# Side-chain replacements in a nanobody designed against a DUF4222 protein

The target is a DUF4222 domain-containing protein from Gammaproteobacteria, possibly represented here by a single domain: MVKNNSGSAASGSAHPEILPGDKWADNGGVRVIIESCQFNRVKFYRDGYQSPCIYPEQRFIKEFSPVKGTGHE

The binder is a nanobody (VHH) of 117 residues, with the starting sequence: QLQLVESGGGLVQAGGSMRLSCAASGSYTNYYDGWHRQAPGKQRELVAAILGSRTKYDDSVKGRFTISRDNTKNTVYLQMNSLKVEDTAVYYCARVILGEDEAIEYWGQGTQVTVSS

Modelled complex:
């Protein structure tokens, strides 16, 4: 059963693109690398783990933020 | 328990065609299926994926491969045309069961596809 939460729908279109090879991190500094995104699901690896995780996109952007690559333009 | 069994692999000449099948022995109402491949010495890569009427393909196979599904047989197919030697790999089917918080990915054991020049 899918629950509708009014607060979760508001941020879906405002996030950066999530592309294979990109690095993201949670608030605690745990780094992840994106393997793929299919059908609004994000498959990624936590640093130091061999098994991937697959989250709904909305959960992923709630828990993780992108890490700048070079930070230079 | 969900089980996935691939079949249809084998040896084929370059330029030829082959159809892979993946029969699933358990069903869920909220999932998507995919075909992946792993060539010797390379990482496993997504080839194609299907959710309902929506499909996605790796650029290297667009226009040559077609993923499809027969829901009455709980079977997903990969039609591979215009095969190249670089398509040689073990092909795996996978099903991703979509939960509220997290998805679970199940894998078949794989079928070898060898394309000879």
């Amino acid at each position: 059963m899918v629950k509708n939460n009014s607060g979760s729908a508001a941020s879906g279109s405002a996030h950066p693109e999530i592309l294979p090879g990109d690095k993201w991190a949670d608030n605690g500094g745990v780094r992840v690398i994106i393997e793929s995104c299919q059908f609004n699901r994000v498959k990624f690896y936590r640093d130091g783990y061999q098994s991937p995780c697959i989250y709904p996109e909305q959960r992923f952007i709630k828990e993780f933020s992108p890490v700048k690559g070079t930070g230079h333009e | 328990q969900l089980q996935l069994v691939e079949s249809g692999g084998g040896l084929v000449q370059a330029g030829g065609s082959m159809r892979l099948s993946c029969a699933a022995s358990g069903s869920y109402t909220n999932y998507y299926d995919g075909w992946h491949r792993q060539a010797p010495g390379k990482q496993r890569e997504l080839v194609a994926a299907i959710l309902g009427s929506r499909t996605k393909y790796d650029d290297s196979v667009k226009g040559r491969f077609t993923i499809s599904r027969d829901n009455t047989k709980n079977t997903v197919y990969l039609q591979m045309n215009s095969l190249k030697v670089e398509d040689t790999a073990v092909y795996y089917c996978a099903r991703v069961i979509l939960g509220e918080d997290e998805a679970i990915e199940y894998w078949g054991q794989g079928t070898q596809v060898t394309v000879s020049s």

The site considered here lies mainly on target strands, which supply Gln38, Arg41, Lys43 and the stretch Cys53, Ile54, Tyr55 and Pro56. A loop contributes Phe39, and a helix Arg59. Numbering is sequential along each chain and follows no antibody scheme. All structures are computed, so every effect on binding is a prediction and not a measurement. Each mutant is made from, and compared with, the best sequence so far, called the working design.

## 1. R54G + E102R

The first mutant removes the side chain of binder Arg54 in CDR2 and reverses the charge of Glu102 in CDR3. Neither has assignable contacts, because the starting nanobody cannot be placed reliably on the target. The pair underperforms in silico. Its placement is also uncertain, so no structural reason can be given.

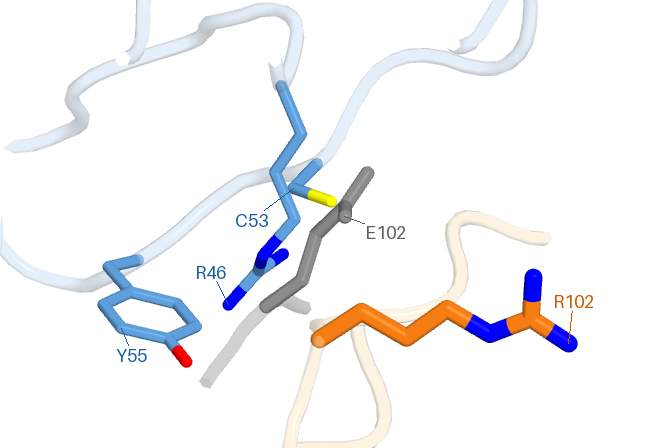
E102R is shown near target Arg46, Cys53 and Tyr55, with the old binder laid onto the new pose, the old side chain gray, the new one orange and target residues blue. In every panel, a dashed line is a polar contact in that particular model; the text goes by what most predictions agree on, which may be fewer bonds.

## 2. D101L + E105D

In CDR3, Asp101 becomes a hydrophobic leucine and Glu105 a shorter acid, both at positions without defined partners. In silico, this mutant underperforms the starting sequence and finds no dependable orientation. Losing a negative charge may matter, but the two effects cannot be separated.

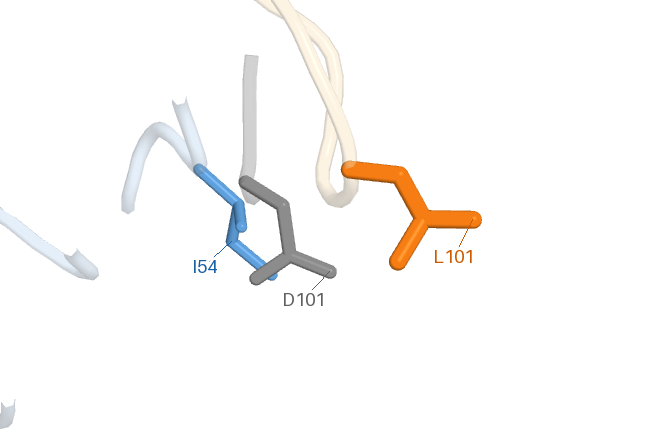
D101L is superposed beside target Ile54.

## 3. L98R + D101E

Binder Leu98 gives way to a charged arginine, while Asp101 keeps its charge and gains a methylene group. The contacts of both CDR3 residues are undetermined. The combination underperforms in silico, with no trustworthy interface to show why.

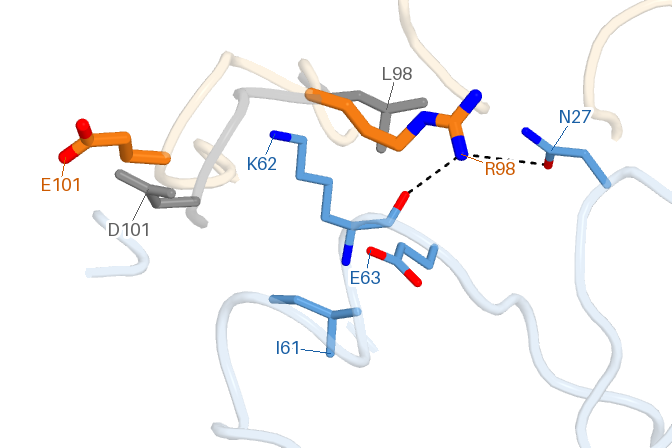
L98R + D101E is superposed near target Asn27, Ile61, Lys62 and Glu63.

## 4. L98I

Leu98, still without a known partner, is replaced by its isomer isoleucine. The mutant underperforms in silico, and its binding mode remains unresolved. Since size and hydrophobicity hardly change, the position may be sensitive to where the side chain branches.

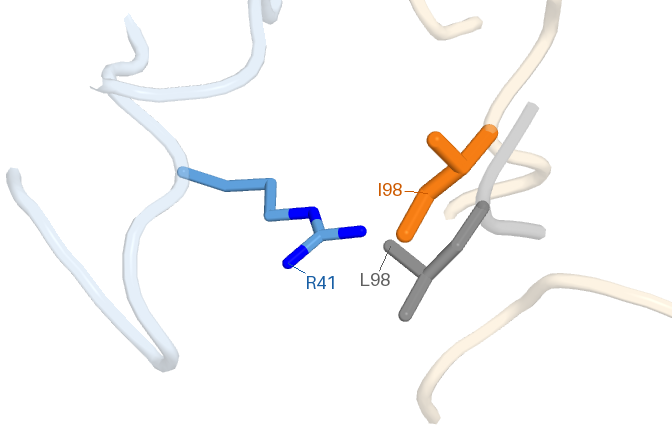
L98I is drawn with target Arg41.

## 5. L98P + A103D

Proline at position 98 restricts the CDR3 backbone, and aspartate adds a charge in place of Ala103. Neither original residue has established contacts. Together the replacements underperform in silico, and without a credible complex the loss cannot be assigned to either.

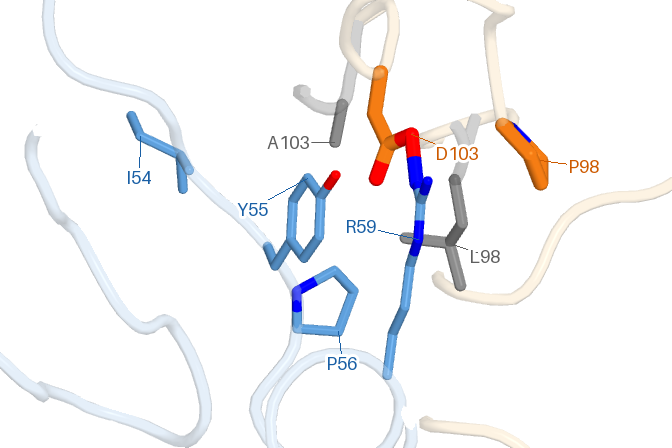
L98P + A103D is superposed near target Ile54, Tyr55, Pro56 and Arg59.

## 6. A103I

Here Ala103 alone, its target neighbours unknown, becomes a larger, branched hydrophobic residue. The result underperforms the working design in silico. The pose stays uncertain, and the comparison suggests only that extra nonpolar bulk is unhelpful here.

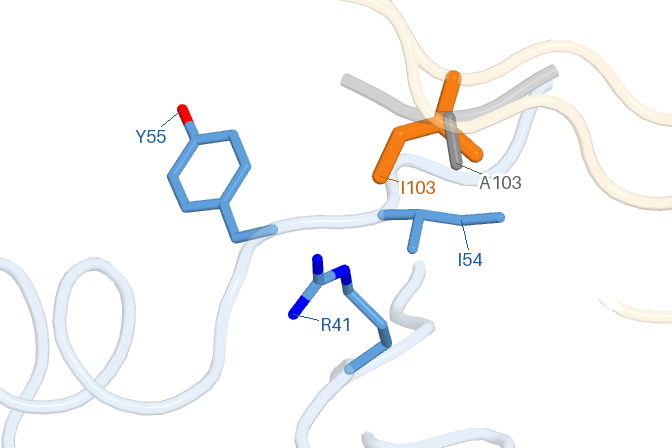
A103I is superposed alongside target Arg41, Ile54 and Tyr55.

## 7. L51V

Valine shortens binder Leu51, a CDR2 residue with no contacts yet defined. This mutant underperforms in silico and is not placed reliably either. Leucine's longer reach may be useful, although no contact confirms this.

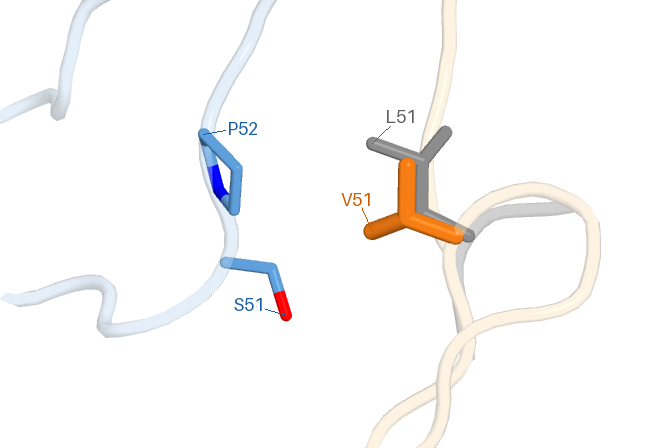
L51V is superposed near target Ser51 and Pro52.

## 8. K56Q

Lys56 in CDR2, likewise without an assigned partner, becomes a neutral but polar glutamine. The mutant outperforms the starting sequence in silico and becomes the working design.

The complex can now be modelled well enough to read, and binder Gln56 lightly brushes target Cys37, Gln38 and Phe39. Such marginal contacts hardly account for the gain. A plausible inference is that removing a positive charge eases the approach to a site bearing Arg41, Lys43 and Arg59.

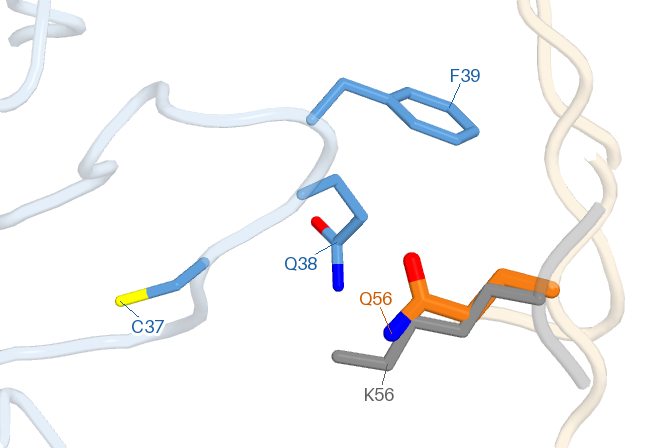
K56Q is shown with target Cys37, Gln38 and Phe39.

## 9. V96G + L98M

In the working design, binder Val96 rests against target Ile54, and binder Leu98 lies against target Arg41. These CDR3 residues become glycine and methionine, respectively. The mutant underperforms by a wide margin in silico and loses its defined pose. Glycine removes a hydrophobic side chain and probably loosens the loop, although the flexible methionine may share responsibility.

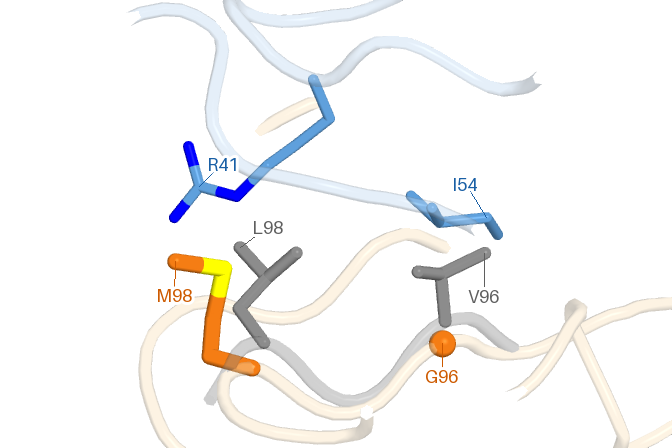
V96G + L98M is overlaid on the earlier pose beside target Arg41 and Ile54.

## 10. E100N + A103D

Binder Glu100, which only grazes target Pro56, becomes asparagine. Binder Ala103, which sits against target Ile54 and shares a backbone-to-backbone hydrogen bond with it, becomes aspartate. In silico the pair greatly outperforms the working design, and both replacements are carried forward.

Asp103 keeps both interactions with Ile54 and adds a salt bridge to target Arg41, while binder Gly99 gains a backbone hydrogen bond to the same arginine. Asn100 remains at the fringe of Pro56. Net charge is unchanged, so the likely benefit is moving an acid to where it has a partner, though neither replacement is tested alone. A103D also appeared in mutant 5, where the accompanying proline or the retained Lys56 may have masked any advantage.

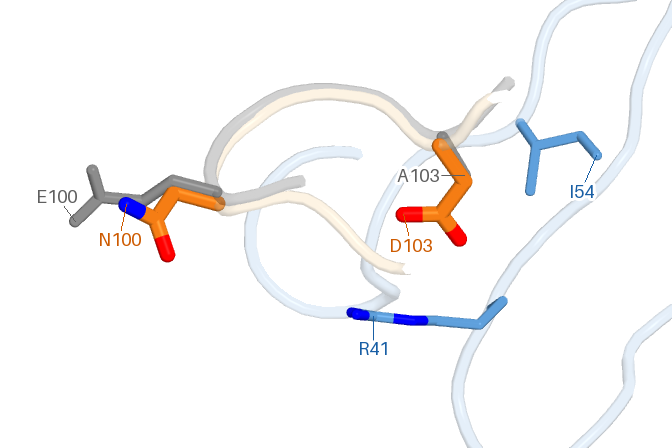
E100N + A103D is drawn with target Arg41 and Ile54.

## 11. Y32E + D101E

Glutamate replaces both Tyr32 in CDR1, which leans on target Gln38 and Phe39, and Asp101 in CDR3, which has a backbone hydrogen bond to target Arg59. This mutant underperforms heavily in silico and can no longer be positioned with confidence. A carboxylate is probably a poor substitute for an aromatic ring beside Phe39. The longer acid at position 101, also present in mutant 3, may contribute as well.

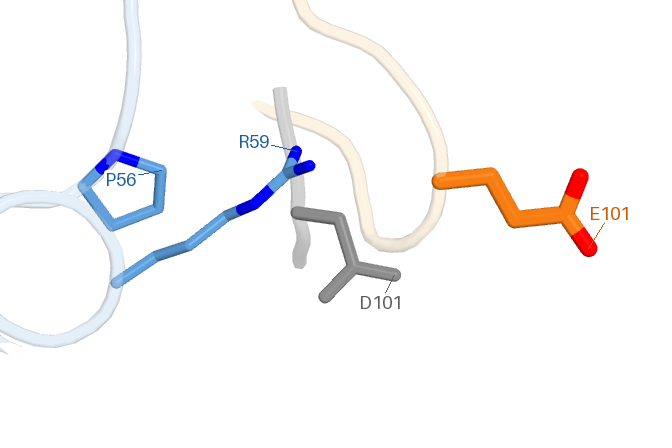
D101E is overlaid on the earlier pose near target Pro56 and Arg59.

## 12. V96D + L98V

Aspartate takes the place of Val96 against target Ile54, and valine shortens Leu98 beside target Arg41. The outcome is a large underperformance in silico, with no reliable complex. Burying a charge against isoleucine should be costly, which fits a need for nonpolar packing at position 96. As in mutant 9, however, the simultaneous loss of Leu98 prevents a firm attribution.

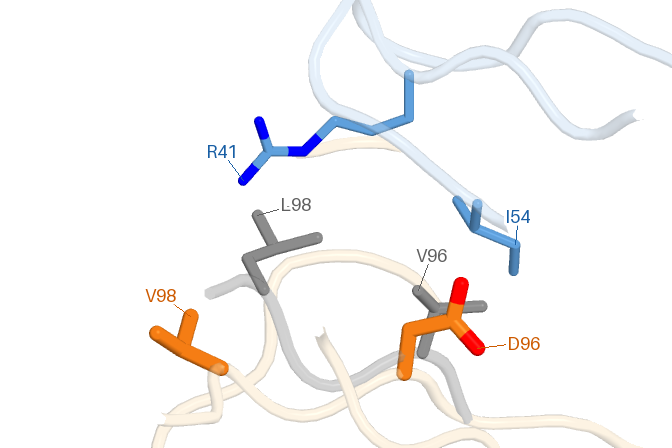
V96D + L98V is overlaid on the earlier pose with target Arg41 and Ile54.

## 13. R54S

Binder Arg54, which lies against target Phe39, is reduced to serine. The mutant performs about level with the working design in silico and is not adopted. Ser54 scarcely reaches Phe39, and binder Gln56 loses its packing against target Gln38. These contacts appear dispensable, or their loss may be offset by the removal of a positive charge.

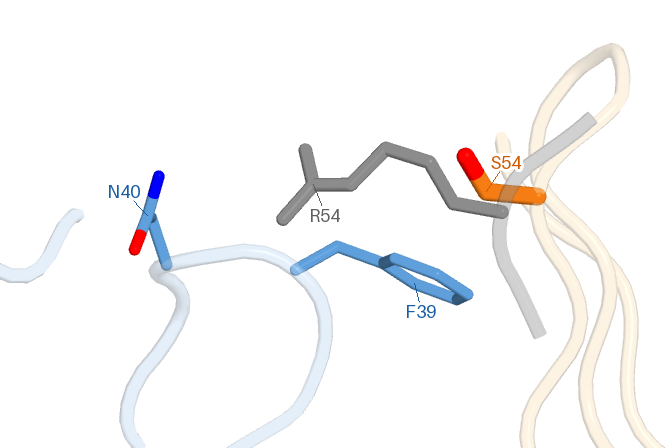
R54S is shown beside target Phe39 and Asn40.

## 14. L98Y + E102L

Leu98, in contact with target Arg41, becomes a bulky tyrosine, and Glu102, in contact with target Tyr55, becomes leucine. In silico, the mutant severely underperforms, and its contacts cannot be trusted. Tyrosine might crowd the interactions around Arg41, while leucine removes an acid near a basic surface. Either could explain the decline.

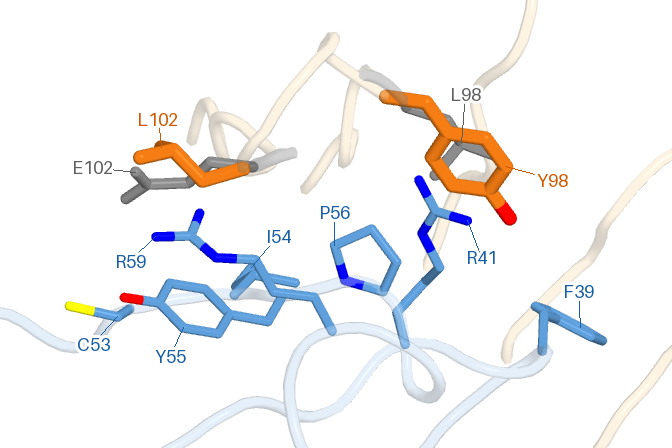
L98Y + E102L is drawn among target residues including Arg41, Ile54, Tyr55 and Arg59.

## 15. G99S + I104K

Serine replaces binder Gly99, which has a backbone hydrogen bond to target Arg41. Lysine replaces Ile104, which has no persistent contact with the target. The mutant outperforms the working design in silico and takes its place.

Ser99 preserves the hydrogen bond, Lys104 finds no lasting partner, and binder Gln56 ceases to pack against target Gln38. The contacts therefore do not explain the gain. Serine might restrain the loop, or lysine might suit an exposed position better than isoleucine.

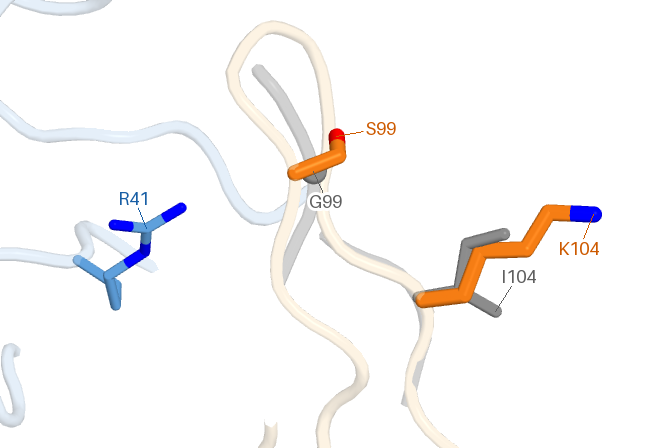
G99S + I104K is superposed near target Arg41.

## 16. L51V + N100D

Binder Leu51, now seen resting on target Phe39, is shortened to valine, and Asn100, at the edge of target Pro56, becomes an acid. The pair underperforms sharply in silico, leaving the binding mode undefined. Because L51V was also unfavorable alone in mutant 7, poorer packing on Phe39 is a reasonable inference. An added cost from Asp100 cannot be excluded.

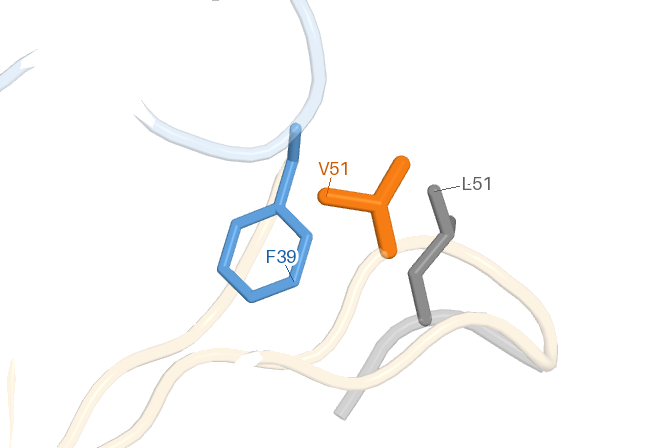
L51V is shown with target Phe39.

## 17. N100F

Phenylalanine replaces Asn100, whose contact with target Pro56 is minimal. In silico the mutant roughly matches the working design, which is retained. The ring also only skims Pro56, suggesting that it finds little surface to cover.

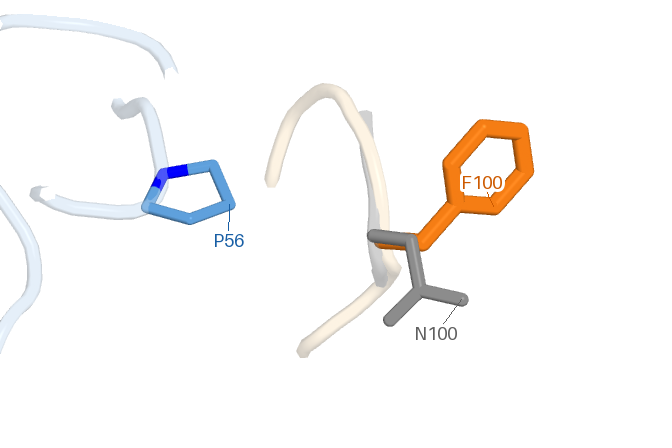
N100F is drawn beside target Pro56.

## What the target asks of a binder

The best design overall is mutant 15, which carries K56Q + G99S + E100N + A103D + I104K: QLQLVESGGGLVQAGGSMRLSCAASGSYTNYYDGWHRQAPGKQRELVAAILGSRTQYDDSVKGRFTISRDNTKNTVYLQMNSLKVEDTAVYYCARVILSNDEDKEYWGQGTQVTVSS

It far outperforms the starting nanobody in silico, although its interface is predicted with only moderate confidence.

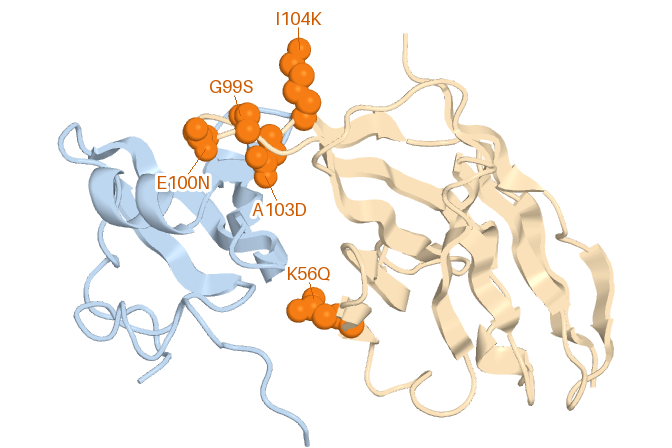
The whole final complex shows the target in pale blue and the binder in pale orange, with side chains that differ from the start as orange spheres.

The predictions favor a CDR3 that places acids opposite the target's basic residues. Binder Asp103 forms a salt bridge with Arg41, Asp101 with Arg59, and Glu105 with Lys43. Asp103 also pairs its backbone with that of target Ile54. Packing accompanies these polar interactions, with binder Val96 on target Ile54, Leu98 on Arg41 and Glu102 on Tyr55. Placement seems to matter more than net charge, since the best design gives up an acid at position 100 and accepts a lysine at 104.

A second patch centres on target Phe39, which is surrounded by binder Tyr32, Ala49, Leu51, Arg54 and Gln56, while Tyr32 and framework Leu46 meet target Gln38. Here the models favor neutral glutamine over lysine at 56, leucine over valine at 51, and probably an aromatic ring at 32. Binder position 54 tolerates serine, much as the peripheral position 100 in CDR3 tolerates phenylalanine.

The predictions argue against shortening Leu51, placing isoleucine at 103 or replacing Leu98, where every mutant underperforms, including the isolated change to isoleucine. They also discourage glycine or an acid at 96, an acid at 32, and alterations to the acids at 101, 102 and 105, although that evidence comes entirely from paired replacements.